# Mutations at the interface between a nanobody and a stress-response barrel protein

The starting design was a 120-residue nanobody set against two helical stretches of its target, a stress-response A/B barrel domain-containing protein from Bacteroides reticulotermitis (possibly a single domain of that protein). All structures and binding effects described here were computed, and none was measured.

Target sequence: MYRHIFNGVVKEGISEETIEARLDALQVLKTLPQAKSVTIGRNLQWYTPQEVLIVIADFKNKSDWEAFVTSAEHTALDEVASEVFDLEKSCGYQIEY

Starting nanobody: QVQLVETGGGLVQAGGSLRLSCAASGNLDNINFYGWFRQAPGKQRELVAAIFTDGFTIYADSVKGRFTISRDNTKGSVYLQMNSLKPEDTAVYYCAAFERRSYDDDTVYWGRGTQVTVSS

A model of the two together, with the target as the first chain:
């Protein structure tokens, strides 16, 4: 199994309304059949006081991950990502487990 | 529970237009977004367009500038206006509604689909 983890660091000055709207838009990724699971959440800041939206998606194989990240859903979100996310501080990681 | 019924599919010549309608009924209070998806034979279902409760929309690159998703909140209806149709748009088109009731309690409702066939 493979786990993809995206940490989208929110730019300074983004309103609460915009953050929540972007969190809602990310839910479209849960409709992608290539992922075994998709969890999307907002950092509660219990430890690190940073506004981060987090996407965690699990895949059976790399080709399913490739289909997920090249999907229309993912591509459309990428096109507007810099409106909310600081792309220099945002990151994505993949692990095997 | 949510029910979705698509209408408006059919046969059309390339360059033509169709308007798909999706009637949503049941408890719609927790619908996060509605979408149109399509599936051609031998291919996986793909997003065409989605509309969120705040009016934000997303579109697949292949349909941008040609298709428009819209919603009538008072009627519980979702529409897809399809212009400049191409043979590669041929597919069964599905309406979907995404319900999120809690952090891990998500449900996707699907319609039965409506066939769109674009002849060259």
């Amino acid at each position: 199994m493979y786990r993809h983890i995206f940490n989208g660091v929110v730019k300074e000055g983004i309103s609460e309304e915009t953050i929540e709207a972007r969190l809602d838009a990310l839910q479209v990724l849960k409709t992608l059949p290539q992922a075994k699971s998709v969890t999307i959440g907002r950092n509660l800041q219990w430890y690190t006081p940073q506004e981060v939206l987090i996407v965690i998606a699990d895949f059976k194989n790399k080709s399913d991950w490739e289909a997920f990240v090249t999907s229309a859903e993912h591509t459309a979100l990428d096109e507007v990502a810099s409106e909310v996310f600081d792309l220099e501080k945002s990151c994505g990681y993949q692990i095997e487990y | 529970q949510v029910q979705l019924v698509e209408t408006g599919g059919g046969l059309v010549q390339a360059g033509g237009s169709l308007r798909l309608s999706c009637a949503a009924s049941g408890n719609l209070d927790n619908i996060n977004f509605y979408g149109w998806f399509r599936q051609a034979p031998g291919k996986q279902r793909e997003l065409v367009a989605a509309i969120f409760t705040d009016g934000f929309t997303i579109y697949a690159d292949s349909v941008k500038g040609r298709f428009t998703i819209s919603r009538d909140n008072t009627k519980g209806s979702v529409y897809l206006q399809m212009n400049s149709l191409k043979p590669e748009d041929t597919a069964v088109y599905y309406c979907a509604a995404f319900e999120r009731r809690s952090y891990d309690d998500d449900t996707v409702y699907w319609g039965r689909g409506t066939q769109v066939t674009v002849s060259s």

Residues are numbered sequentially along each chain, not by an antibody scheme. In CDR1, the binder's Asn32 lay against target Gln27, and Phe33 covered target Gln27, Val28 and Thr31. In CDR2, Phe52 met target Asp24 and Ala25, Phe56 also met that alanine, and Ile58 spanned target Val28 and Ala76. In CDR3, Phe98, Arg100 and Asp106 gathered around target Gln27 and Lys30. The framework added contacts with target Thr31, Gln34, Glu73 and Glu79.

Each variant was made by mutating the working design, meaning the best nanobody found up to that point, and was compared with it.

## Asn32 to Asp, Phe33 to Tyr and Phe52 to Ile

The binder bearing asparagine 32 to aspartate, phenylalanine 33 to tyrosine and phenylalanine 52 to isoleucine was predicted to fall far short of the working design. It could not be placed reliably on the target. Both aromatic contacts had been altered and a negative charge added near target Asp24, so no single cause could be assigned.

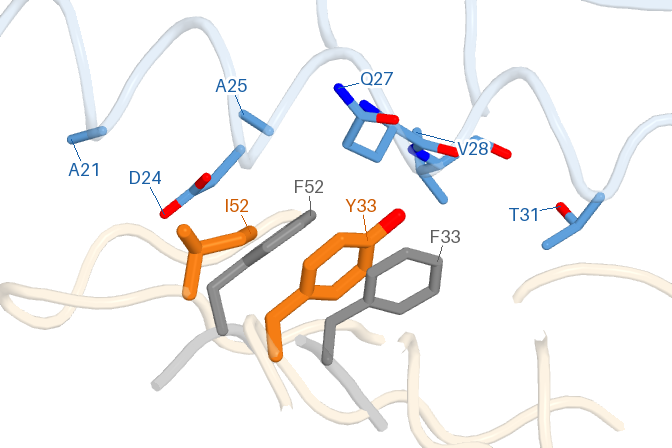
Phe33 to Tyr and Phe52 to Ile near target Asp24, Ala25, Gln27, Val28 and Thr31, with old side chains gray, new ones orange and target residues blue. Each close-up shows one of several predicted models, with close polar atoms joined by dashes; the text counts only contacts that most of the models share.

## Asn32 to Asp and Phe33 to Leu

Once asparagine 32 to aspartate and phenylalanine 33 to leucine were introduced, the predicted interaction was severely undermined. Again no dependable pose emerged. The aspartate was common to both variants, but losing the ring over target Val28 could equally have mattered.

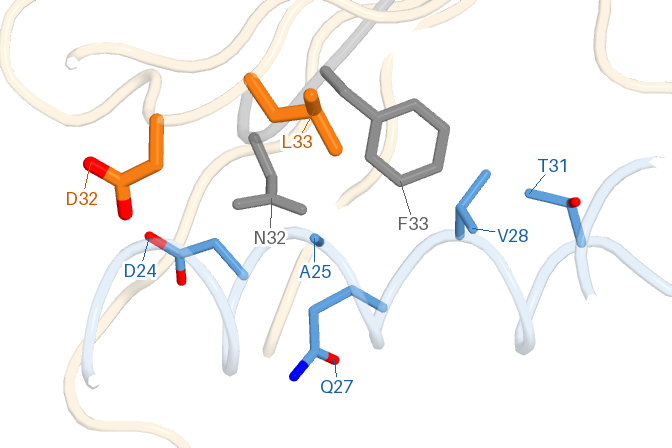
Phe33 to Leu and Asn32 to Asp near target Asp24, Gln27, Val28 and Thr31.

## Ile58 to Ser

Isoleucine 58 to serine was expected to weaken binding greatly, and it left the pose uncertain. The isoleucine had bridged target Val28 and Ala76, one from each helical stretch. A small polar side chain probably could not cover this hydrophobic surface.

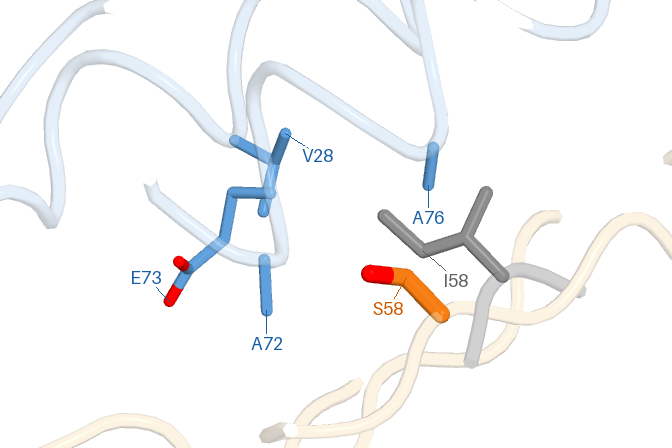
Ile58 to Ser beside target Val28, Ala72, Glu73 and Ala76.

## Phe98 to Tyr, Arg100 to His and Asp106 to Gln

Swapping phenylalanine 98 to tyrosine, arginine 100 to histidine and aspartate 106 to glutamine left a weaker predicted binder, with no well-defined placement. A neutral glutamine could not keep the aspartate's salt bridge to target Lys30, though that loss was not tested separately.

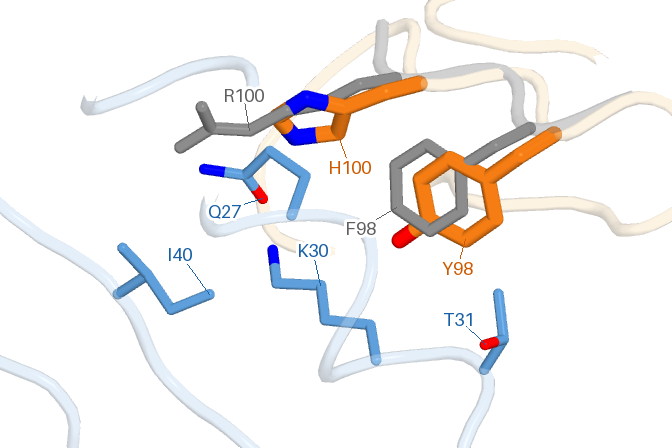
Phe98 to Tyr and Arg100 to His near target Gln27, Lys30 and Thr31.

## Tyr59 to Arg

The tyrosine 59 to arginine variant was predicted to be neither stronger nor weaker, and was not kept. Both side chains only grazed target Ala76, suggesting a peripheral position. Elsewhere, binder Leu47 gained a backbone hydrogen bond with target Glu73, while some contacts with target Gln27 and Thr31 lapsed.

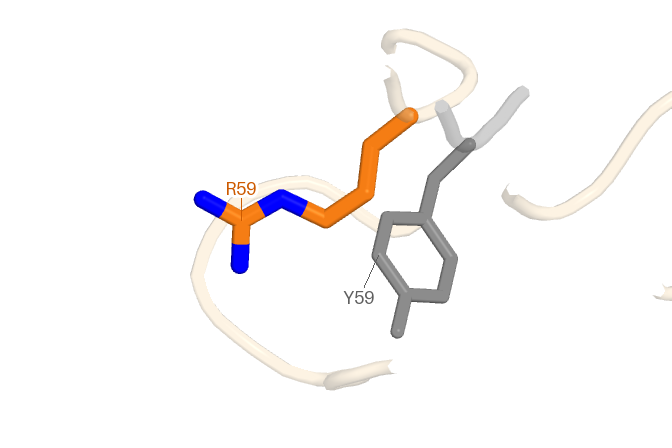
Tyr59 to Arg, with no target residue near enough to be drawn.

## Asn32 to Ile, Phe98 to Trp and Arg100 to Gln

The binder bearing asparagine 32 to isoleucine, phenylalanine 98 to tryptophan and arginine 100 to glutamine performed like the working design in the predictions, and was set aside. The isoleucine added a contact with target Asp24, and the tryptophan retained target Lys30 but exchanged Gln27 for Thr31. The glutamine hydrogen-bonded to target Gln27. Gains and losses may have cancelled.

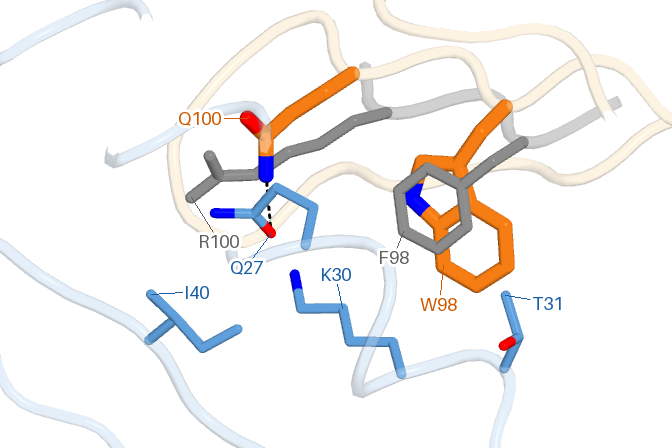
Phe98 to Trp and Arg100 to Gln near target Gln27, Lys30 and Thr31.

## Phe33 to Thr

With phenylalanine 33 changed to threonine, the modelled interaction was preserved, and the working design stood. The threonine gave up the ring's contacts and merely brushed target Asp24. However, the nanobody shifted, bringing its Asp54 and Phe56 against target Ala21 and Arg22, respectively, which may have compensated.

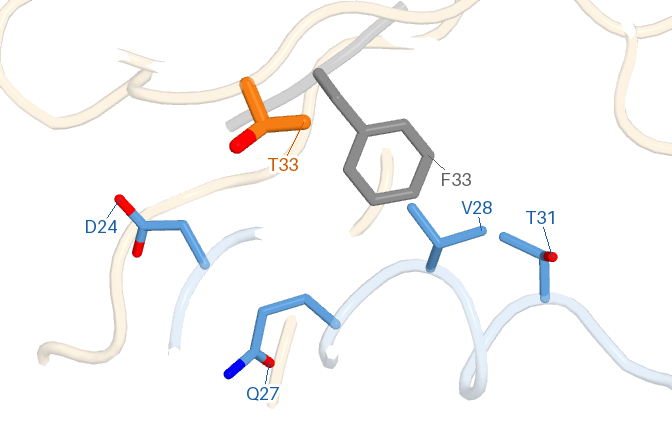
Phe33 to Thr near target Asp24, Gln27, Val28 and Thr31.

## Tyr59 to Gly and Arg100 to Lys

Tyrosine 59 to glycine with arginine 100 to lysine was expected to leave binding unchanged, and neither was retained. The glycine stayed at the margin of the interface. The lysine kept the arginine's positive charge but made no lasting contact, while binder Ile58 newly reached target Leu77.

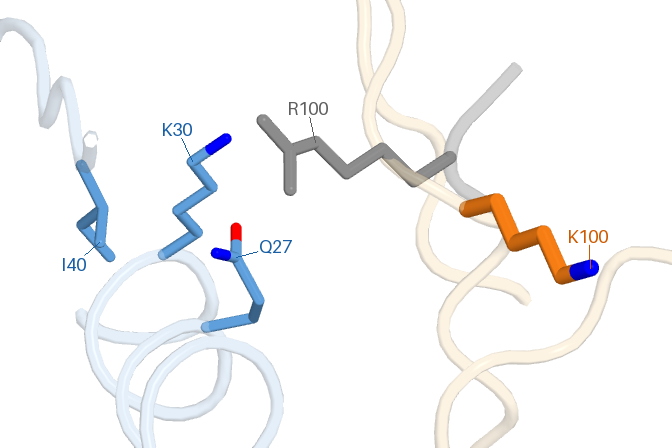
Arg100 to Lys near target Gln27, Lys30 and Ile40.

## Arg100 to Gln

Swapping arginine 100 to glutamine alone produced a stronger predicted binder, which became the working design. The arginine had rested on target Gln27 with its charge close to target Lys30. Glutamine hydrogen-bonded to the former and presumably relieved repulsion from the latter. Binder Phe37 and Leu47 also gained contacts with target Glu73. The earlier neutral result with this glutamine suggested that its companion mutations had masked the benefit.

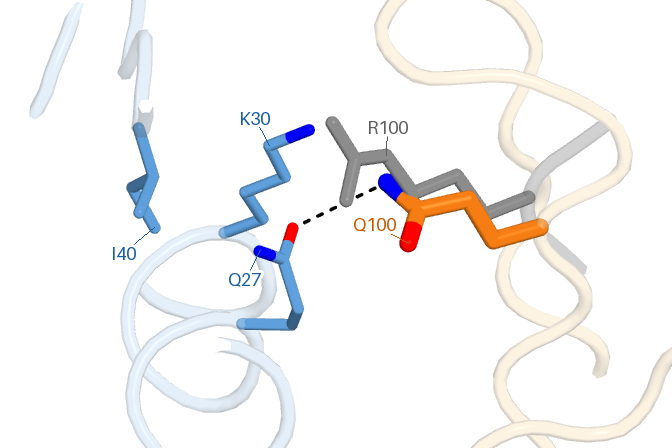
Arg100 to Gln near target Gln27, Lys30 and Ile40.

## Phe33 to Met

The phenylalanine 33 to methionine variant was much the weaker predicted binder. Methionine held target Val28 but not Gln27, and binder Ile58 and Gln100 lost contacts too. The ring may have steadied this particular pose, although the threonine result showed that a shifted pose could do without it.

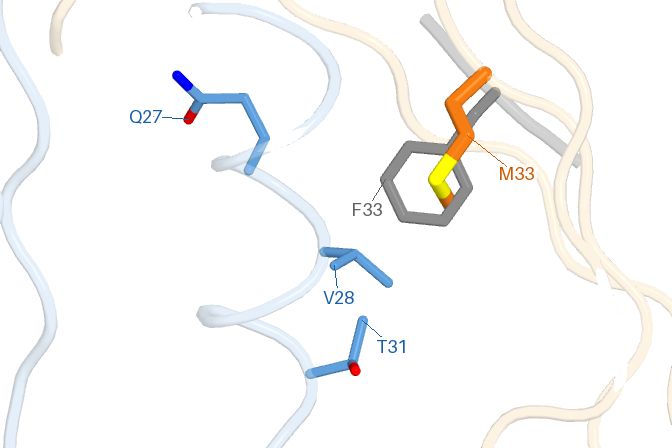
Phe33 to Met beside target Gln27, Val28 and Thr31.

## Ile58 to Lys and Phe98 to His

The binder bearing isoleucine 58 to lysine and phenylalanine 98 to histidine was computed to underperform badly, and found no convincing pose. Placing a charge by target Ala76 was plausibly costly, consistent with the serine result. The histidine, replacing a ring against target Gln27 and Lys30, may also have contributed.

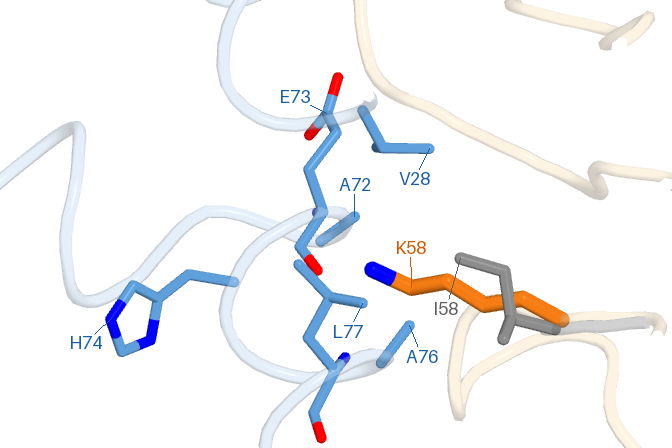
Ile58 to Lys, laid onto the earlier design's pose, near target Val28, Glu73, Ala76 and Leu77.

## Asn30 to Tyr and Tyr103 to Arg

Once asparagine 30 to tyrosine and tyrosine 103 to arginine were made, the predicted interaction was strengthened, and both were carried forward. Binder position 30 had no consistent contact before or after. Tyr103 had only skimmed target Lys30, whereas the arginine formed salt bridges with target Glu20 and Asp24, lay against target Leu23 and made a backbone hydrogen bond with target Lys30. Matching this acidic patch was the likelier source of the gain, though the mutations were never separated.

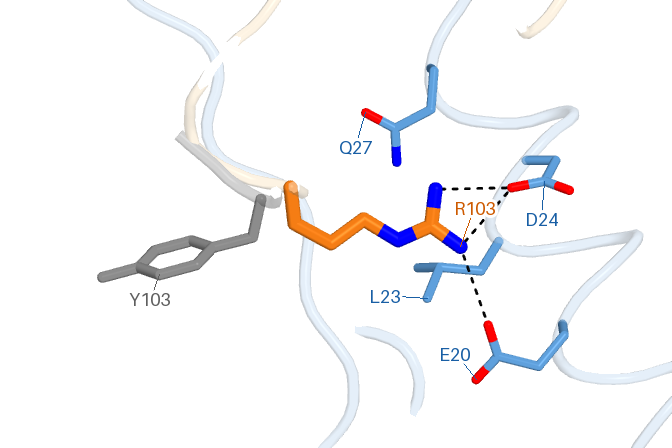
Tyr103 to Arg among target Glu20, Leu23, Asp24 and Gln27.

## Phe56 to Trp, Phe98 to Glu and Asp106 to Glu

Phenylalanine 56 to tryptophan, phenylalanine 98 to glutamate and aspartate 106 to glutamate were together expected to strengthen binding, and all entered the working design. The larger ring kept target Ala25 and extended to Ala76 and Leu77, linking the helical stretches. Glu98 stayed against target Gln27 and took over the salt bridge to target Lys30, while Glu106 disengaged.

The pose also shifted, bringing binder Phe52 onto target Val28 and ending the close approach of binder Asp61 to the similarly charged target Glu79. Broader hydrophobic cover and better charge pairing could both have helped.

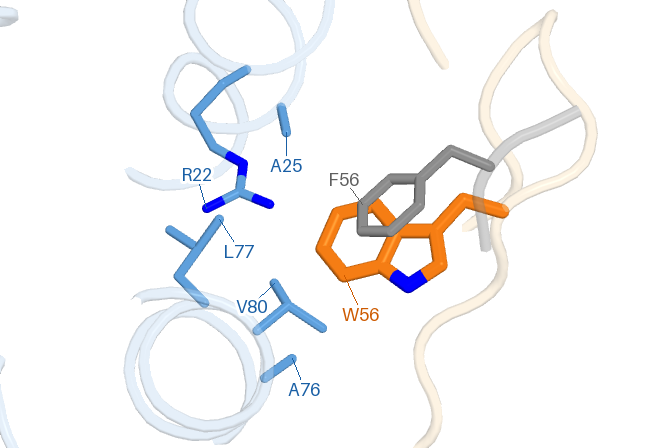
Phe56 to Trp near target Arg22, Ala25, Ala76, Leu77 and Val80.

## Asp104 to Glu

Swapping aspartate 104 to glutamate left a far weaker predicted binder. Neither residue engaged the target steadily. Binder Glu98 lost its contact with target Gln27, and Gln100 let go of target Asp24, by then its partner. Yet salt bridges appeared elsewhere, so the contacts did not explain so large a drop.

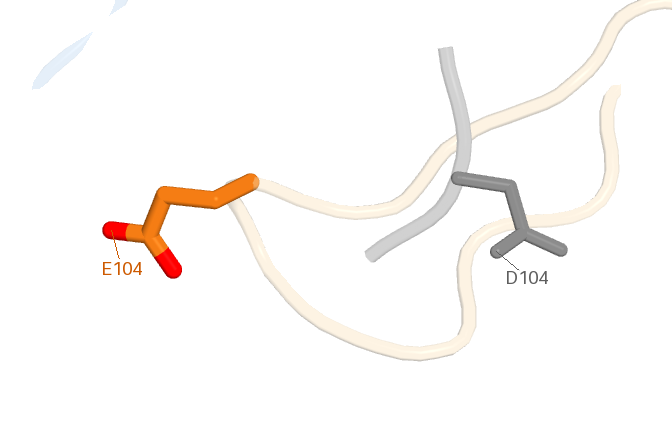
Asp104 to Glu, with the old binder laid onto the new pose and no target residue near enough to be drawn.

## Gln100 to Arg and Val108 to Leu

The variant carrying glutamine 100 to arginine and valine 108 to leucine was predicted to be much weaker. The arginine replaced a hydrogen bond to target Asp24 with a salt bridge and also bonded to target Gln27. The leucine settled against target Thr31, which the valine had scarcely reached. These apparently favorable contacts did not account for the loss, although it agreed with the earlier preference for glutamine.

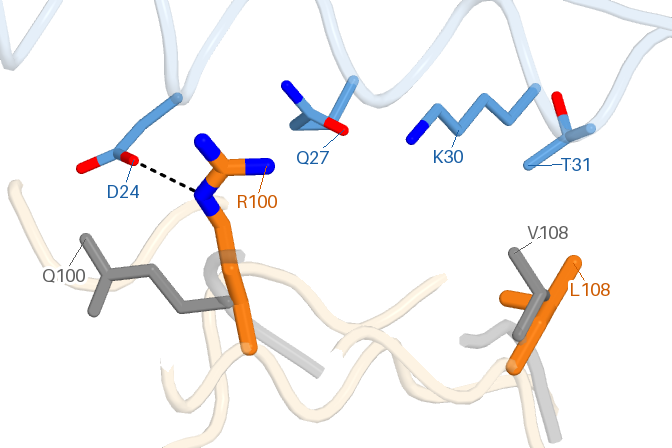
Gln100 to Arg and Val108 to Leu near target Asp24, Gln27, Lys30 and Thr31.

## Phe52 to Tyr

The binder bearing phenylalanine 52 to tyrosine was modelled as far inferior to the working design. The tyrosine hydrogen-bonded to the backbone of target Ala25, but both it and binder Ile58 lost target Val28. Accommodating the hydroxyl probably cost more in hydrophobic contact than the new bond returned.

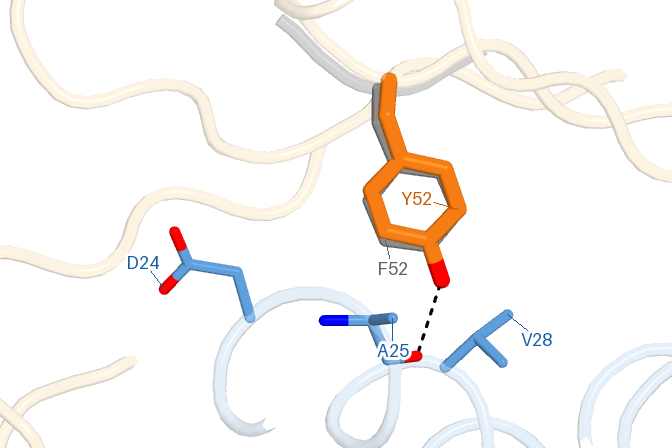
Phe52 to Tyr beside target Asp24, Ala25 and Val28.

## Thr53 to Ser, Gln100 to Arg and Val108 to Leu

Once threonine 53 to serine, glutamine 100 to arginine and valine 108 to leucine were combined, the predicted interaction was undermined. Position 53 stayed clear of the target, and the other two residues repeated their earlier contacts. Binder Arg103 paired with target Glu20 but also approached the like charge of target Arg42. The loss was milder than without the serine, for no evident reason.

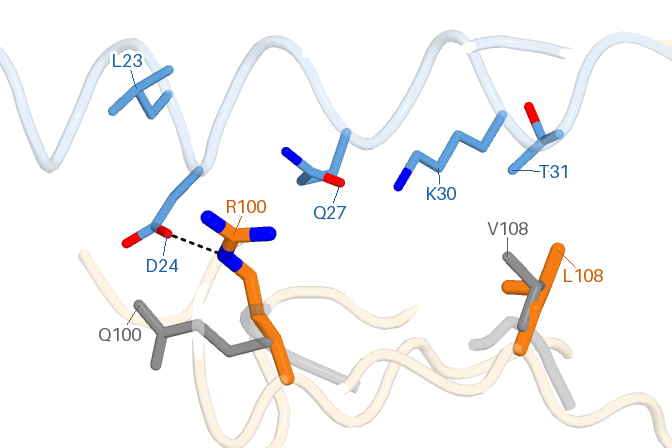
Gln100 to Arg and Val108 to Leu near target Leu23, Asp24, Gln27, Lys30 and Thr31.

## Thr53 to Ser, Asp104 to Glu and Val108 to Leu

Threonine 53 to serine, aspartate 104 to glutamate and valine 108 to leucine were expected to leave binding unchanged, and were not adopted. Of the three, only the leucine engaged the target, again at Thr31. Its tolerance here pointed to Arg100 as the likelier liability in the other leucine variants. Why Glu104 was acceptable here but not alone remained unclear.

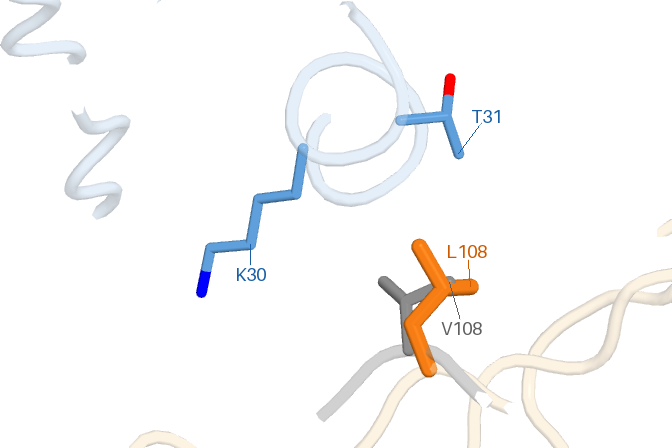
Val108 to Leu beside target Lys30 and Thr31.

## The final design

The best design overall was predicted to bind far better than the start, with a confidently modelled interface. It carried Tyr30, Trp56, Glu98, Gln100, Arg103 and Glu106. In its modelled complex, binder Arg101 rather than Arg103 formed the salt bridges with target Glu20 and Asp24.

Final nanobody: QVQLVETGGGLVQAGGSLRLSCAASGNLDYINFYGWFRQAPGKQRELVAAIFTDGWTIYADSVKGRFTISRDNTKGSVYLQMNSLKPEDTAVYYCAAEEQRSRDDETVYWGRGTQVTVSS

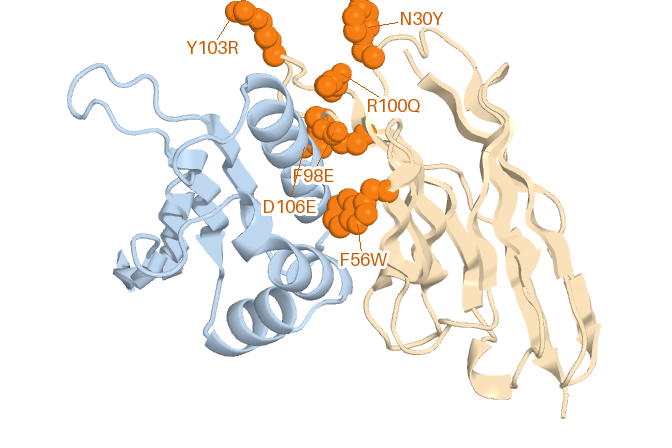
The whole final complex, with the target pale blue, the binder pale orange and side chains that differ from the start as orange spheres.

## What the predictions favored against this target

The predictions favored hydrophobic cover of target Ala25, Val28, Ala76 and Leu77, supplied by the binder's Phe52, Trp56 and Ile58, with Phe33 extending it to target Thr31. Around this core they favored matched polar groups in CDR3: an arginine for target Glu20 and Asp24, an acidic side chain for target Lys30, and a neutral amide at binder position 100 to hydrogen-bond with target Asp24 or Gln27. Binder Phe37, Gln44, Arg45, Leu47 and Trp110 gave framework support at target Thr31, Gln34, Ala72 and Glu73.

They disfavored polar replacements at binder position 58, a hydroxyl on the ring at 52, methionine at 33 and arginine at 100. Added hydrogen bonds and salt bridges did not by themselves mark a better predicted binder, particularly when the cover over target Val28 was lost.